An arginine flanked by glycines, in a loop carrying a second arginine, is the most distinctive residue of this site on an Rrf2 family transcriptional regulator from Methylophaga. Every structure and effect described here is computed, not measured.

Target: MQLTTHSDYAMRLLIYLAIHPGDRPATVKDAAERYGISTNHLAKVAQKLVQEKIVLSQRGRGGGLKLAVQPVDINIGKLIRKTENLELLECFGDQCACPIDNVCILYSALRKAQKAFLDVLDGYTLEDVVKNKAKLLQSLNVA

Starting 65-residue minibinder: GYSDAAEEAVRELGAEYGEYAEDIMWILLQRVEPPEDKDEVAEMARDMLADYPDLAERFIRALRA

Backbone model:
């Protein structure tokens, strides 16, 4: 099972913004270079995070991106629900055509698995994820 | 980099198309740091500004001014 590239890059960008030195905003180019990932893809992710008001775009020269809210207020489980389609089967959606859907043990088992996954992530905030800031900065080669 | 004329044009387009459109254009414009390829930014503008009538091409003209 693999999260989408969008969710992966959203979490990476938020981590970067949370640990980035506070003397200037970060750019998409800076973050993408530090992670070795597509600048174009990360720009699309940044656009969505600005739309969601999780990230702010500071305009002008010397501008860039910064967190719109504190890291403690960014819950990882809530973020994943916004960035992923967690319908593991067609029957998780509004339109289920499966003839055994009301007696399907597989559906029930996958519902439990989905809940367990989200329950774990609901216990983390971005602040929790970046509490090893010094180690993250070293790995990303950020001064 | 980008010119002062490009910056002015983006601010005028932002006043016309709204705050969210302007935020997208600044995300794109701030990618034009040396040695940023303006052609790559132009292709991204066509994707990211696709929902706004004519905006991508107006931004690209400003970017290349």
């Amino acid at each position: 099972m693999q999260l989408t590239t969008h969710s992966d890059y959203a979490m990476r960008l938020l981590i970067y913004l949370a640990i980035h030195p506070g003397d200037r905003p970060a750019t998409v180019k800076d973050a993408a270079e530090r992670y070795g990932i597509s600048t174009n893809h990360l720009a699309k992710v940044a656009q969505k995070l600005v739309q969601e008001k999780i990230v702010l775009s500071q305009r002008g020269r010397g501008g860039g991106l910064k967190l719109a809210v504190q890291p403690v207020d960014i819950n990882i489980g809530k973020l994943i629900r916004k960035t992923e389609n967690l319908e593991l089967l067609e029957c998780f959606g509004d339109q289920c055509a499966c003839p055994i859907d009301n007696v399907c043990i597989l559906y029930s088992a996958l519902r439990k698995a989905q809940k367990a996954f989200l329950d774990v992530l609901d216990g983390y905030t971005l602040e929790d994820v970046v509490k090893n800031k010094a180690k993250l900065l070293q790995s990303l080669n950020v001064a | 980099g980008y010119s002062d004329a490009a910056e002015e044009a983006v601010r005028e387009l932002g006043a016309e198309y709204g705050e969210y459109a302007e935020d997208i254009m600044w995300i794109l414009l701030q990618r034009v740091e040396p040695p940023e390829d303006k052609d790559e930014v132009a292709e991204m503008a066509r994707d990211m500004l696709a929902d706004y009538p004519d905006l991508a091409e107006r931004f690209i003209r400003a970017l290349r001014a």

That arginine is target R61, and its companion is target R59. Mutations always refer to the binder, and each variant builds on the best design so far, the working design.

## Variant 1: D23->S + I24->Q + E36->W

Binder D23 touches target V50 and S57 and pairs with target R59, I24 rests on target Q47, and E36 pairs with target K29. This variant is predicted to perform worse than the starting design. It cannot be placed reliably, so blaming lost charge pairs is only a guess.

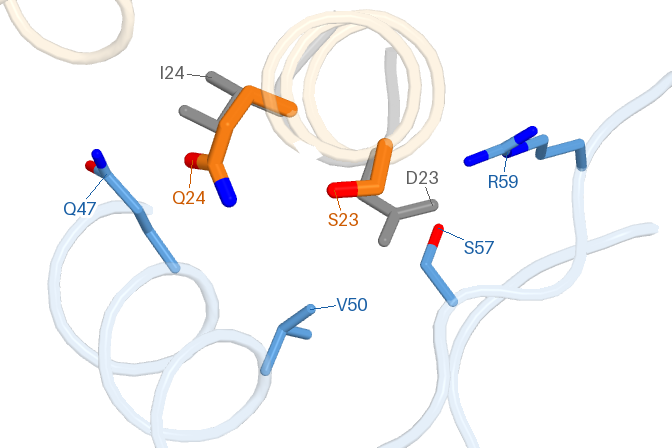
D23->S + I24->Q overlaid on the earlier pose, with old side chains gray, new ones orange, and target Q47, V50, S57 and R59 blue. The close-ups each come from a single predicted structure, whose polar contacts are dashed; the text goes by what most predictions agree on, which may be fewer bonds.

## Variant 2: D23->T

Here only the aspartate paired with target R59 changes. With D23->T applied, predicted binding is about maintained. Threonine keeps touching target V50 without the salt bridge, and a new bridge from binder D37 to target K29 may compensate. The working design keeps aspartate.

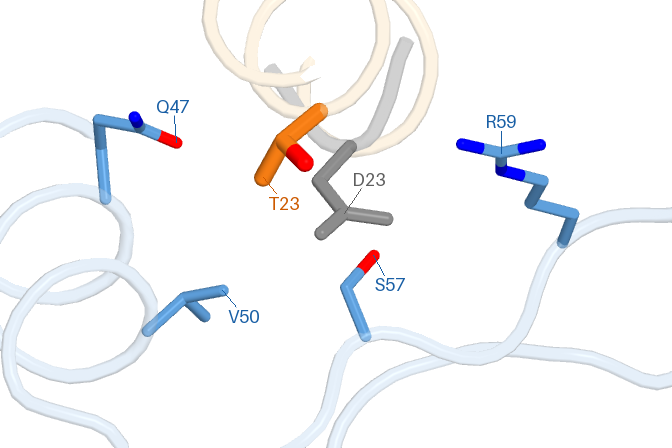
D23->T beside target Q47, V50, S57 and R59.

## Variant 3: R31->Q

Binder R31, in helix 2, lies against target T39 and hydrogen-bonds to target N40. Going by the prediction, R31->Q greatly strengthens binding. Glutamine settles against target K29 and bonds to its backbone, while binder E33 pairs with target R61. Removing a positive charge near a lysine plausibly helps. This becomes the working design.

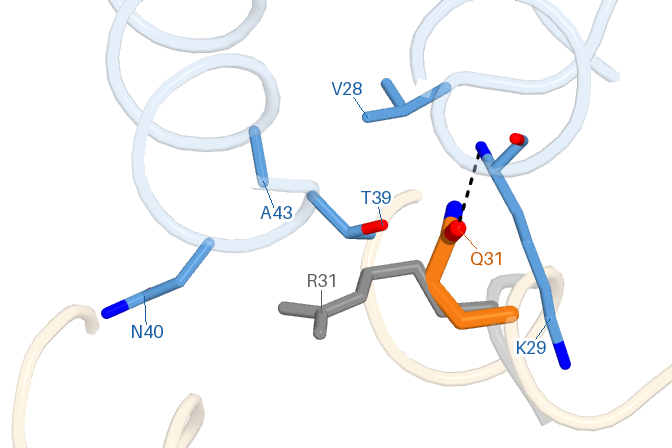
R31->Q among target V28, K29, T39 and N40.

## Variant 4: A5->R + I24->L + Q31->M

Binder A5 has no lasting contact, I24 touches target Q47, and Q31 bonds to the target K29 backbone. The resulting binder roughly matches the working design in predicted binding and is not kept. Leucine still touches target Q47, and methionine covers target V28 and K29, so packing may substitute for the hydrogen bond.

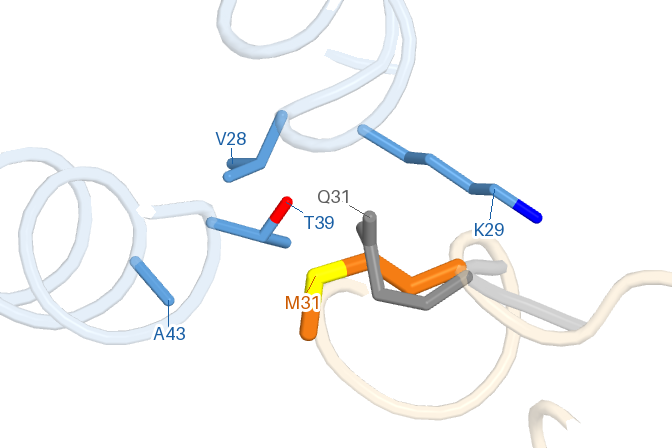
Q31->M near target V28, K29, T39 and A43.

## Variant 5: V10->A

Binder V10, in helix 1, makes no stable target contact. For predicted binding, V10->A is harmful. Alanine makes none either, though binder Q30 loses its bond to the target Q58 backbone. Perhaps valine supports the binder's fold.

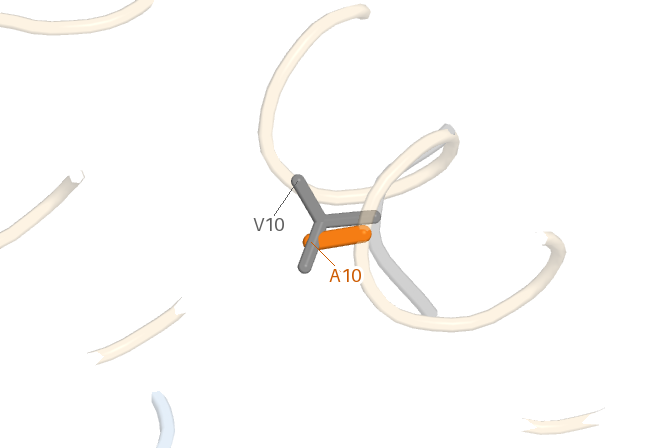
V10->A, with no target residue close enough to draw.

## Variant 6: D4->L + I24->E + E33->M

Binder D4 and E33 both pair with target R61, and I24 touches target Q47. This combination seems to hurt modelled binding badly. Glutamate hydrogen-bonds to target Q47 and Q51, but both salt bridges disappear, which probably outweighs that gain.

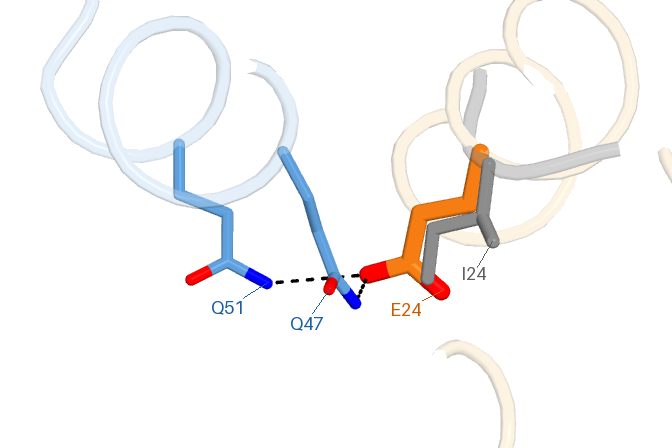
I24->E facing target Q47 and Q51.

## Variant 7: D47->E

Binder D47, in helix 3, forms a salt bridge with target K44. The D47->E variant is predicted to perform far worse than the working design. Glutamate keeps that bridge, although binder E33 loses its own to target R61. The contacts do not really explain so large a drop.

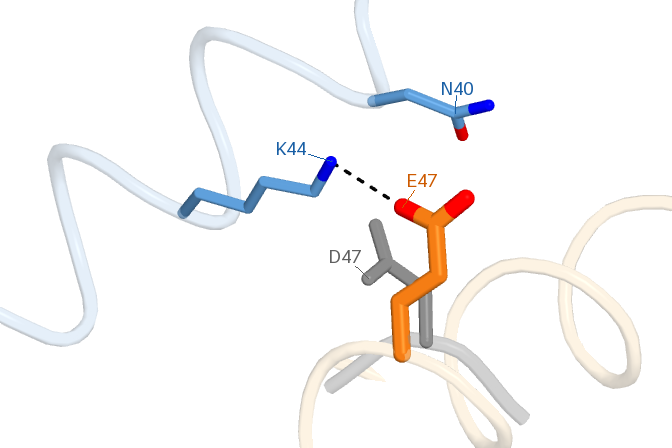
D47->E beside target N40 and K44.

## Variant 8: Y2->R

Binder Y2, in the N-terminal loop, lies against target R61 and bonds to it through its own backbone. With Y2->R applied, expected binding is reduced. The new arginine finds no steady partner, and binder E7 loses its bridge to target R61, possibly reflecting repulsion between the arginines.

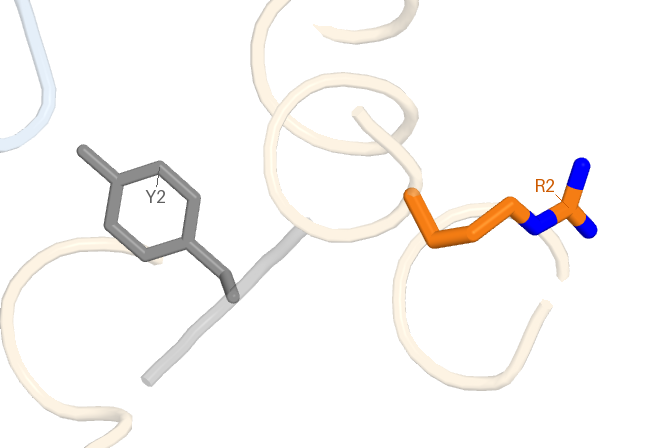
Y2->R with the old binder overlaid on the new pose and no target residue near enough to draw.

## Variant 9: E22->Q + E33->Y + M48->W

Binder E22 and E33 pair with target R59 and R61 respectively, while M48 nestles against target A43, K44 and Q47. My reading of the prediction is that these mutations weaken binding sharply. Both bridges go, and tryptophan touches the same residues as methionine. Lost charge or added bulk could be responsible.

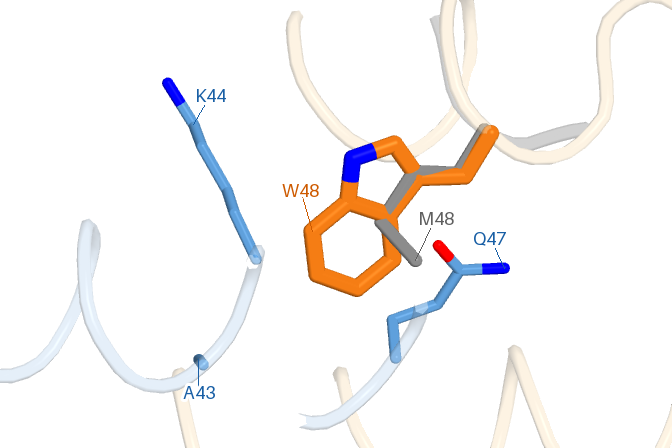
M48->W by target A43, K44 and Q47, with the old binder overlaid on the new pose.

## Variant 10: D23->N + E36->L + L55->A

Binder D23 pairs with target R59, whereas E36 and L55 currently have no steady target partners. This binder falls far short of the working design in predicted binding. Asparagine trades the bridge for a hydrogen bond, and leucine only grazes target K29 and T39. Since neutral threonine was tolerated at 23, the other mutations may contribute.

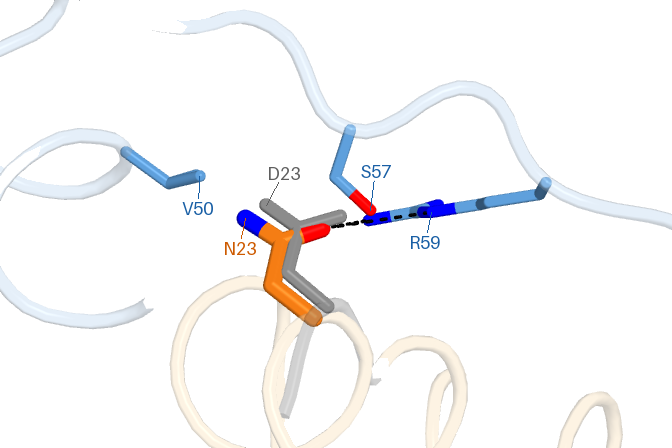
D23->N beside target V50, S57 and R59.

## Variant 11: D23->W + Q31->R + P35->W

Binder D23 sits against target V50, S57 and R59, while Q31 and the P35 backbone bond to target K29. This set seems very damaging to predicted binding. No trustworthy pose emerges, though crowding at 23 and the restored arginine at 31 are reasonable suspects.

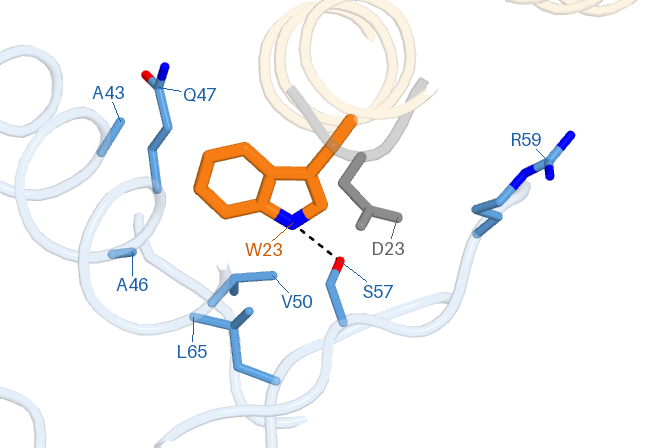
D23->W amid target Q47, V50, S57, R59 and L65.

## Variant 12: Y20->E + I24->T

In helix 2, binder Y20 touches and hydrogen-bonds to target Q47 and Q51, and I24 leans on target Q47. For computed binding, the pair is beneficial. Glutamate merely brushes target Q51, threonine keeps the packing on target Q47 and adds a hydrogen bond, and binder D37 pairs with target K29. A small polar neighbour may suit that glutamine, but neither mutation is tested alone. Both carry forward.

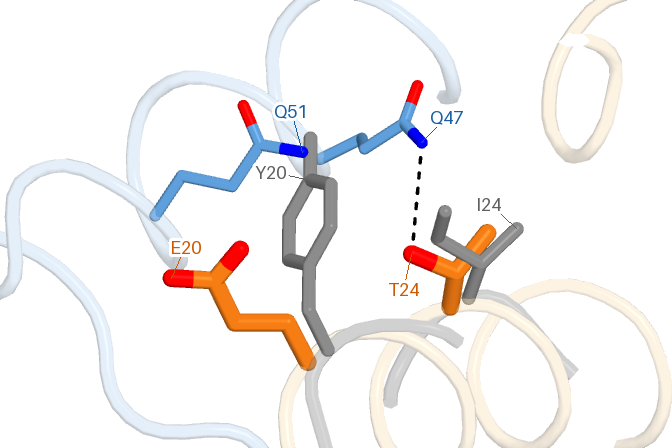
Y20->E + I24->T facing target Q47 and Q51.

## Variant 13: D4->Y + W26->Y + D47->W

Binder D4 pairs with target R61, W26 covers target R59 and G60, and D47 pairs with target K44. This variant is expected to perform far worse than the working design. The new rings all touch those same partners, but both bridges vanish and binder Q30 loses its bond to target G60. Packing apparently cannot replace those polar interactions.

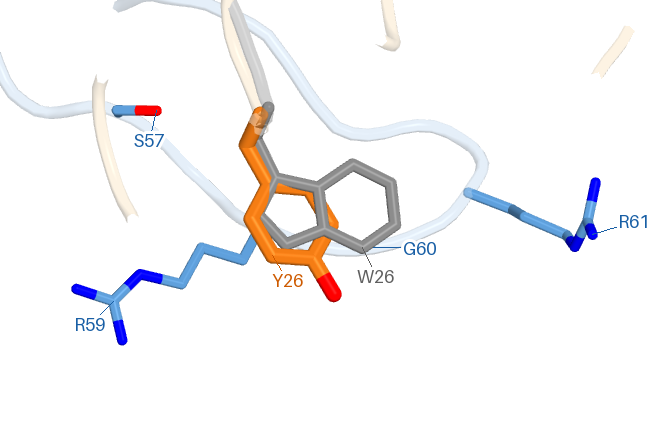
W26->Y against target S57, R59, G60 and R61.

## Variant 14: E22->D + W26->E

Binder E22 and W26 both lie against target R59, with tryptophan also covering target G60. With both mutated, predicted binding is greatly reduced. Aspartate keeps the salt bridge but loses the packing, and glutamate bonds to the target G60 backbone instead of covering it. Binder I27 also leaves target L65. The loop seems to need close fit as well as charge.

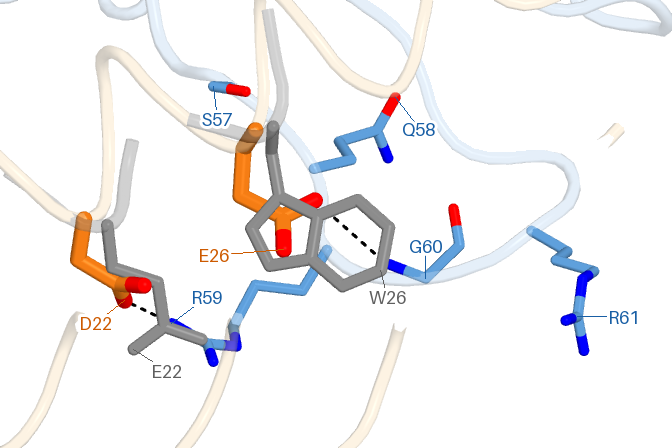
E22->D + W26->E along target S57 through R61.

## Variant 15: M48->S

Binder M48, in helix 3, rests on target A43, K44 and Q47. From the modelling, I expect M48->S to weaken binding. Only its backbone hydrogen bond to target Q47 survives, presumably because serine is too short to fill the space.

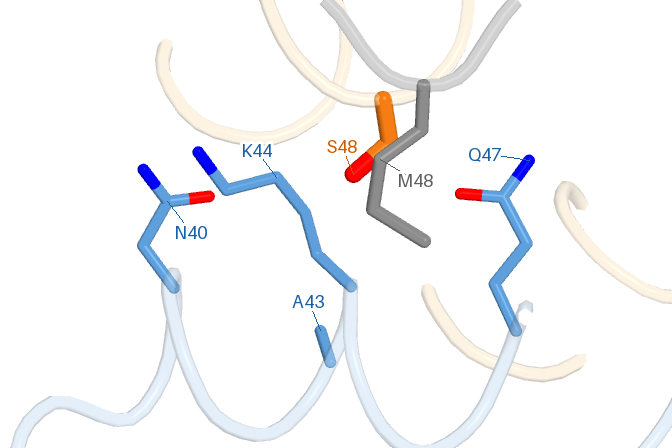
M48->S opposite target N40, A43, K44 and Q47.

## Variant 16: D4->Y + E20->Y + W26->N

Binder D4 pairs with target R61, E20 grazes target Q51, and W26 covers target R59 and G60. This binder substantially underperforms the working design in predicted binding. Y20 regains contact with target Q47 and Q51, but asparagine leaves target G60, and binder positions 4 and 23 lose their bridges. Those losses along the target loop probably dominate.

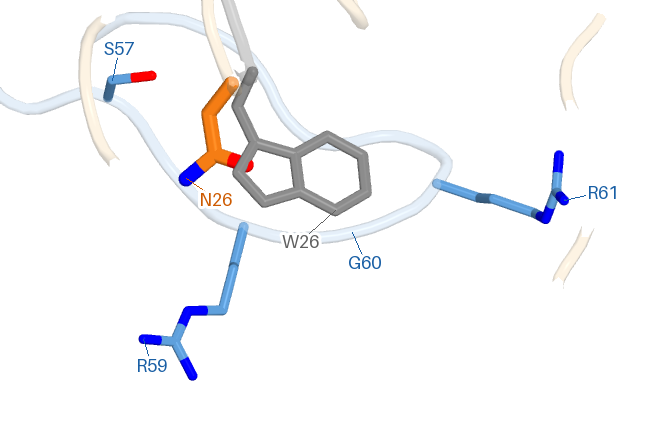
W26->N beside target S57, R59, G60 and R61.

## Variant 17: A5->E + P34->E + R61->E

Binder A5 in helix 1, P34 in a loop and the binder's own R61 in helix 4 all lack steady target contacts. For predicted binding, the combination is beneficial, and it is kept. None of the new glutamates engages the target, but binder E33 now pairs with target K29, and Y2 bonds to the target R61 backbone. Extra negative charge or a freer binder loop might explain the gain.

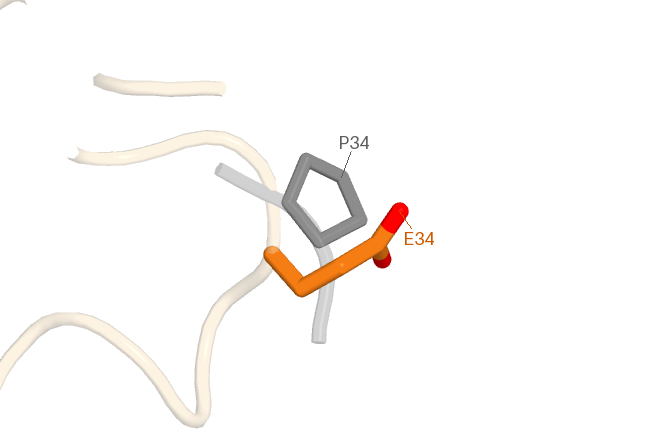
P34->E, with no target residue within drawing range.

## What the predictions favor

The best design overall carries A5->E + Y20->E + I24->T + R31->Q + P34->E + R61->E and is predicted to bind far better than the start.

Final sequence: GYSDEAEEAVRELGAEYGEEAEDTMWILLQQVEEPEDKDEVAEMARDMLADYPDLAERFIEALRA

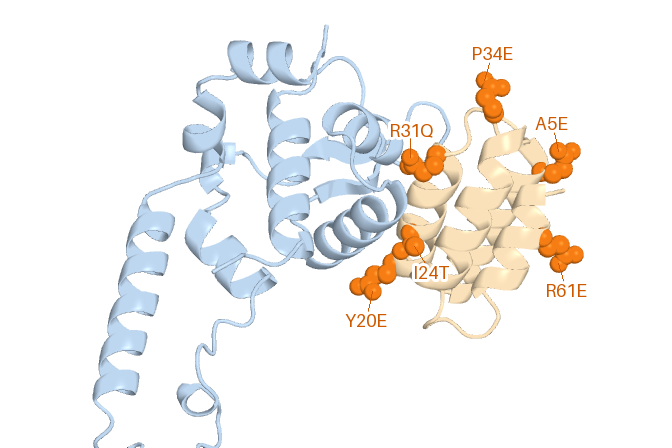
The final complex, with the target pale blue, the binder pale orange and side chains that differ from the start as orange spheres.

The predictions favor an acidic binder for this basic site. Binder D4 and E7 meet target R61, E22 and D23 meet target R59, E33 and D37 meet target K29, and D47 meets target K44. Charge is not the whole story, since position 23 tolerates threonine and position 47 strongly prefers aspartate to glutamate.

Packing comes from binder Y2 on target R61, W26 on target R59 and G60, I27 on target A46 and L65, and M48 on the helix around target A43. Neutral polar residues complete the interface, with binder T24 bonding to target Q47, and Q30 and Q31 to the target backbone. Methionine also appears acceptable at 31.

The predictions argue against arginine at binder positions 2 and 31 and against shrinking V10 or M48. Replacing D4 or W26 also looks risky, although those changes only ever come with other mutations.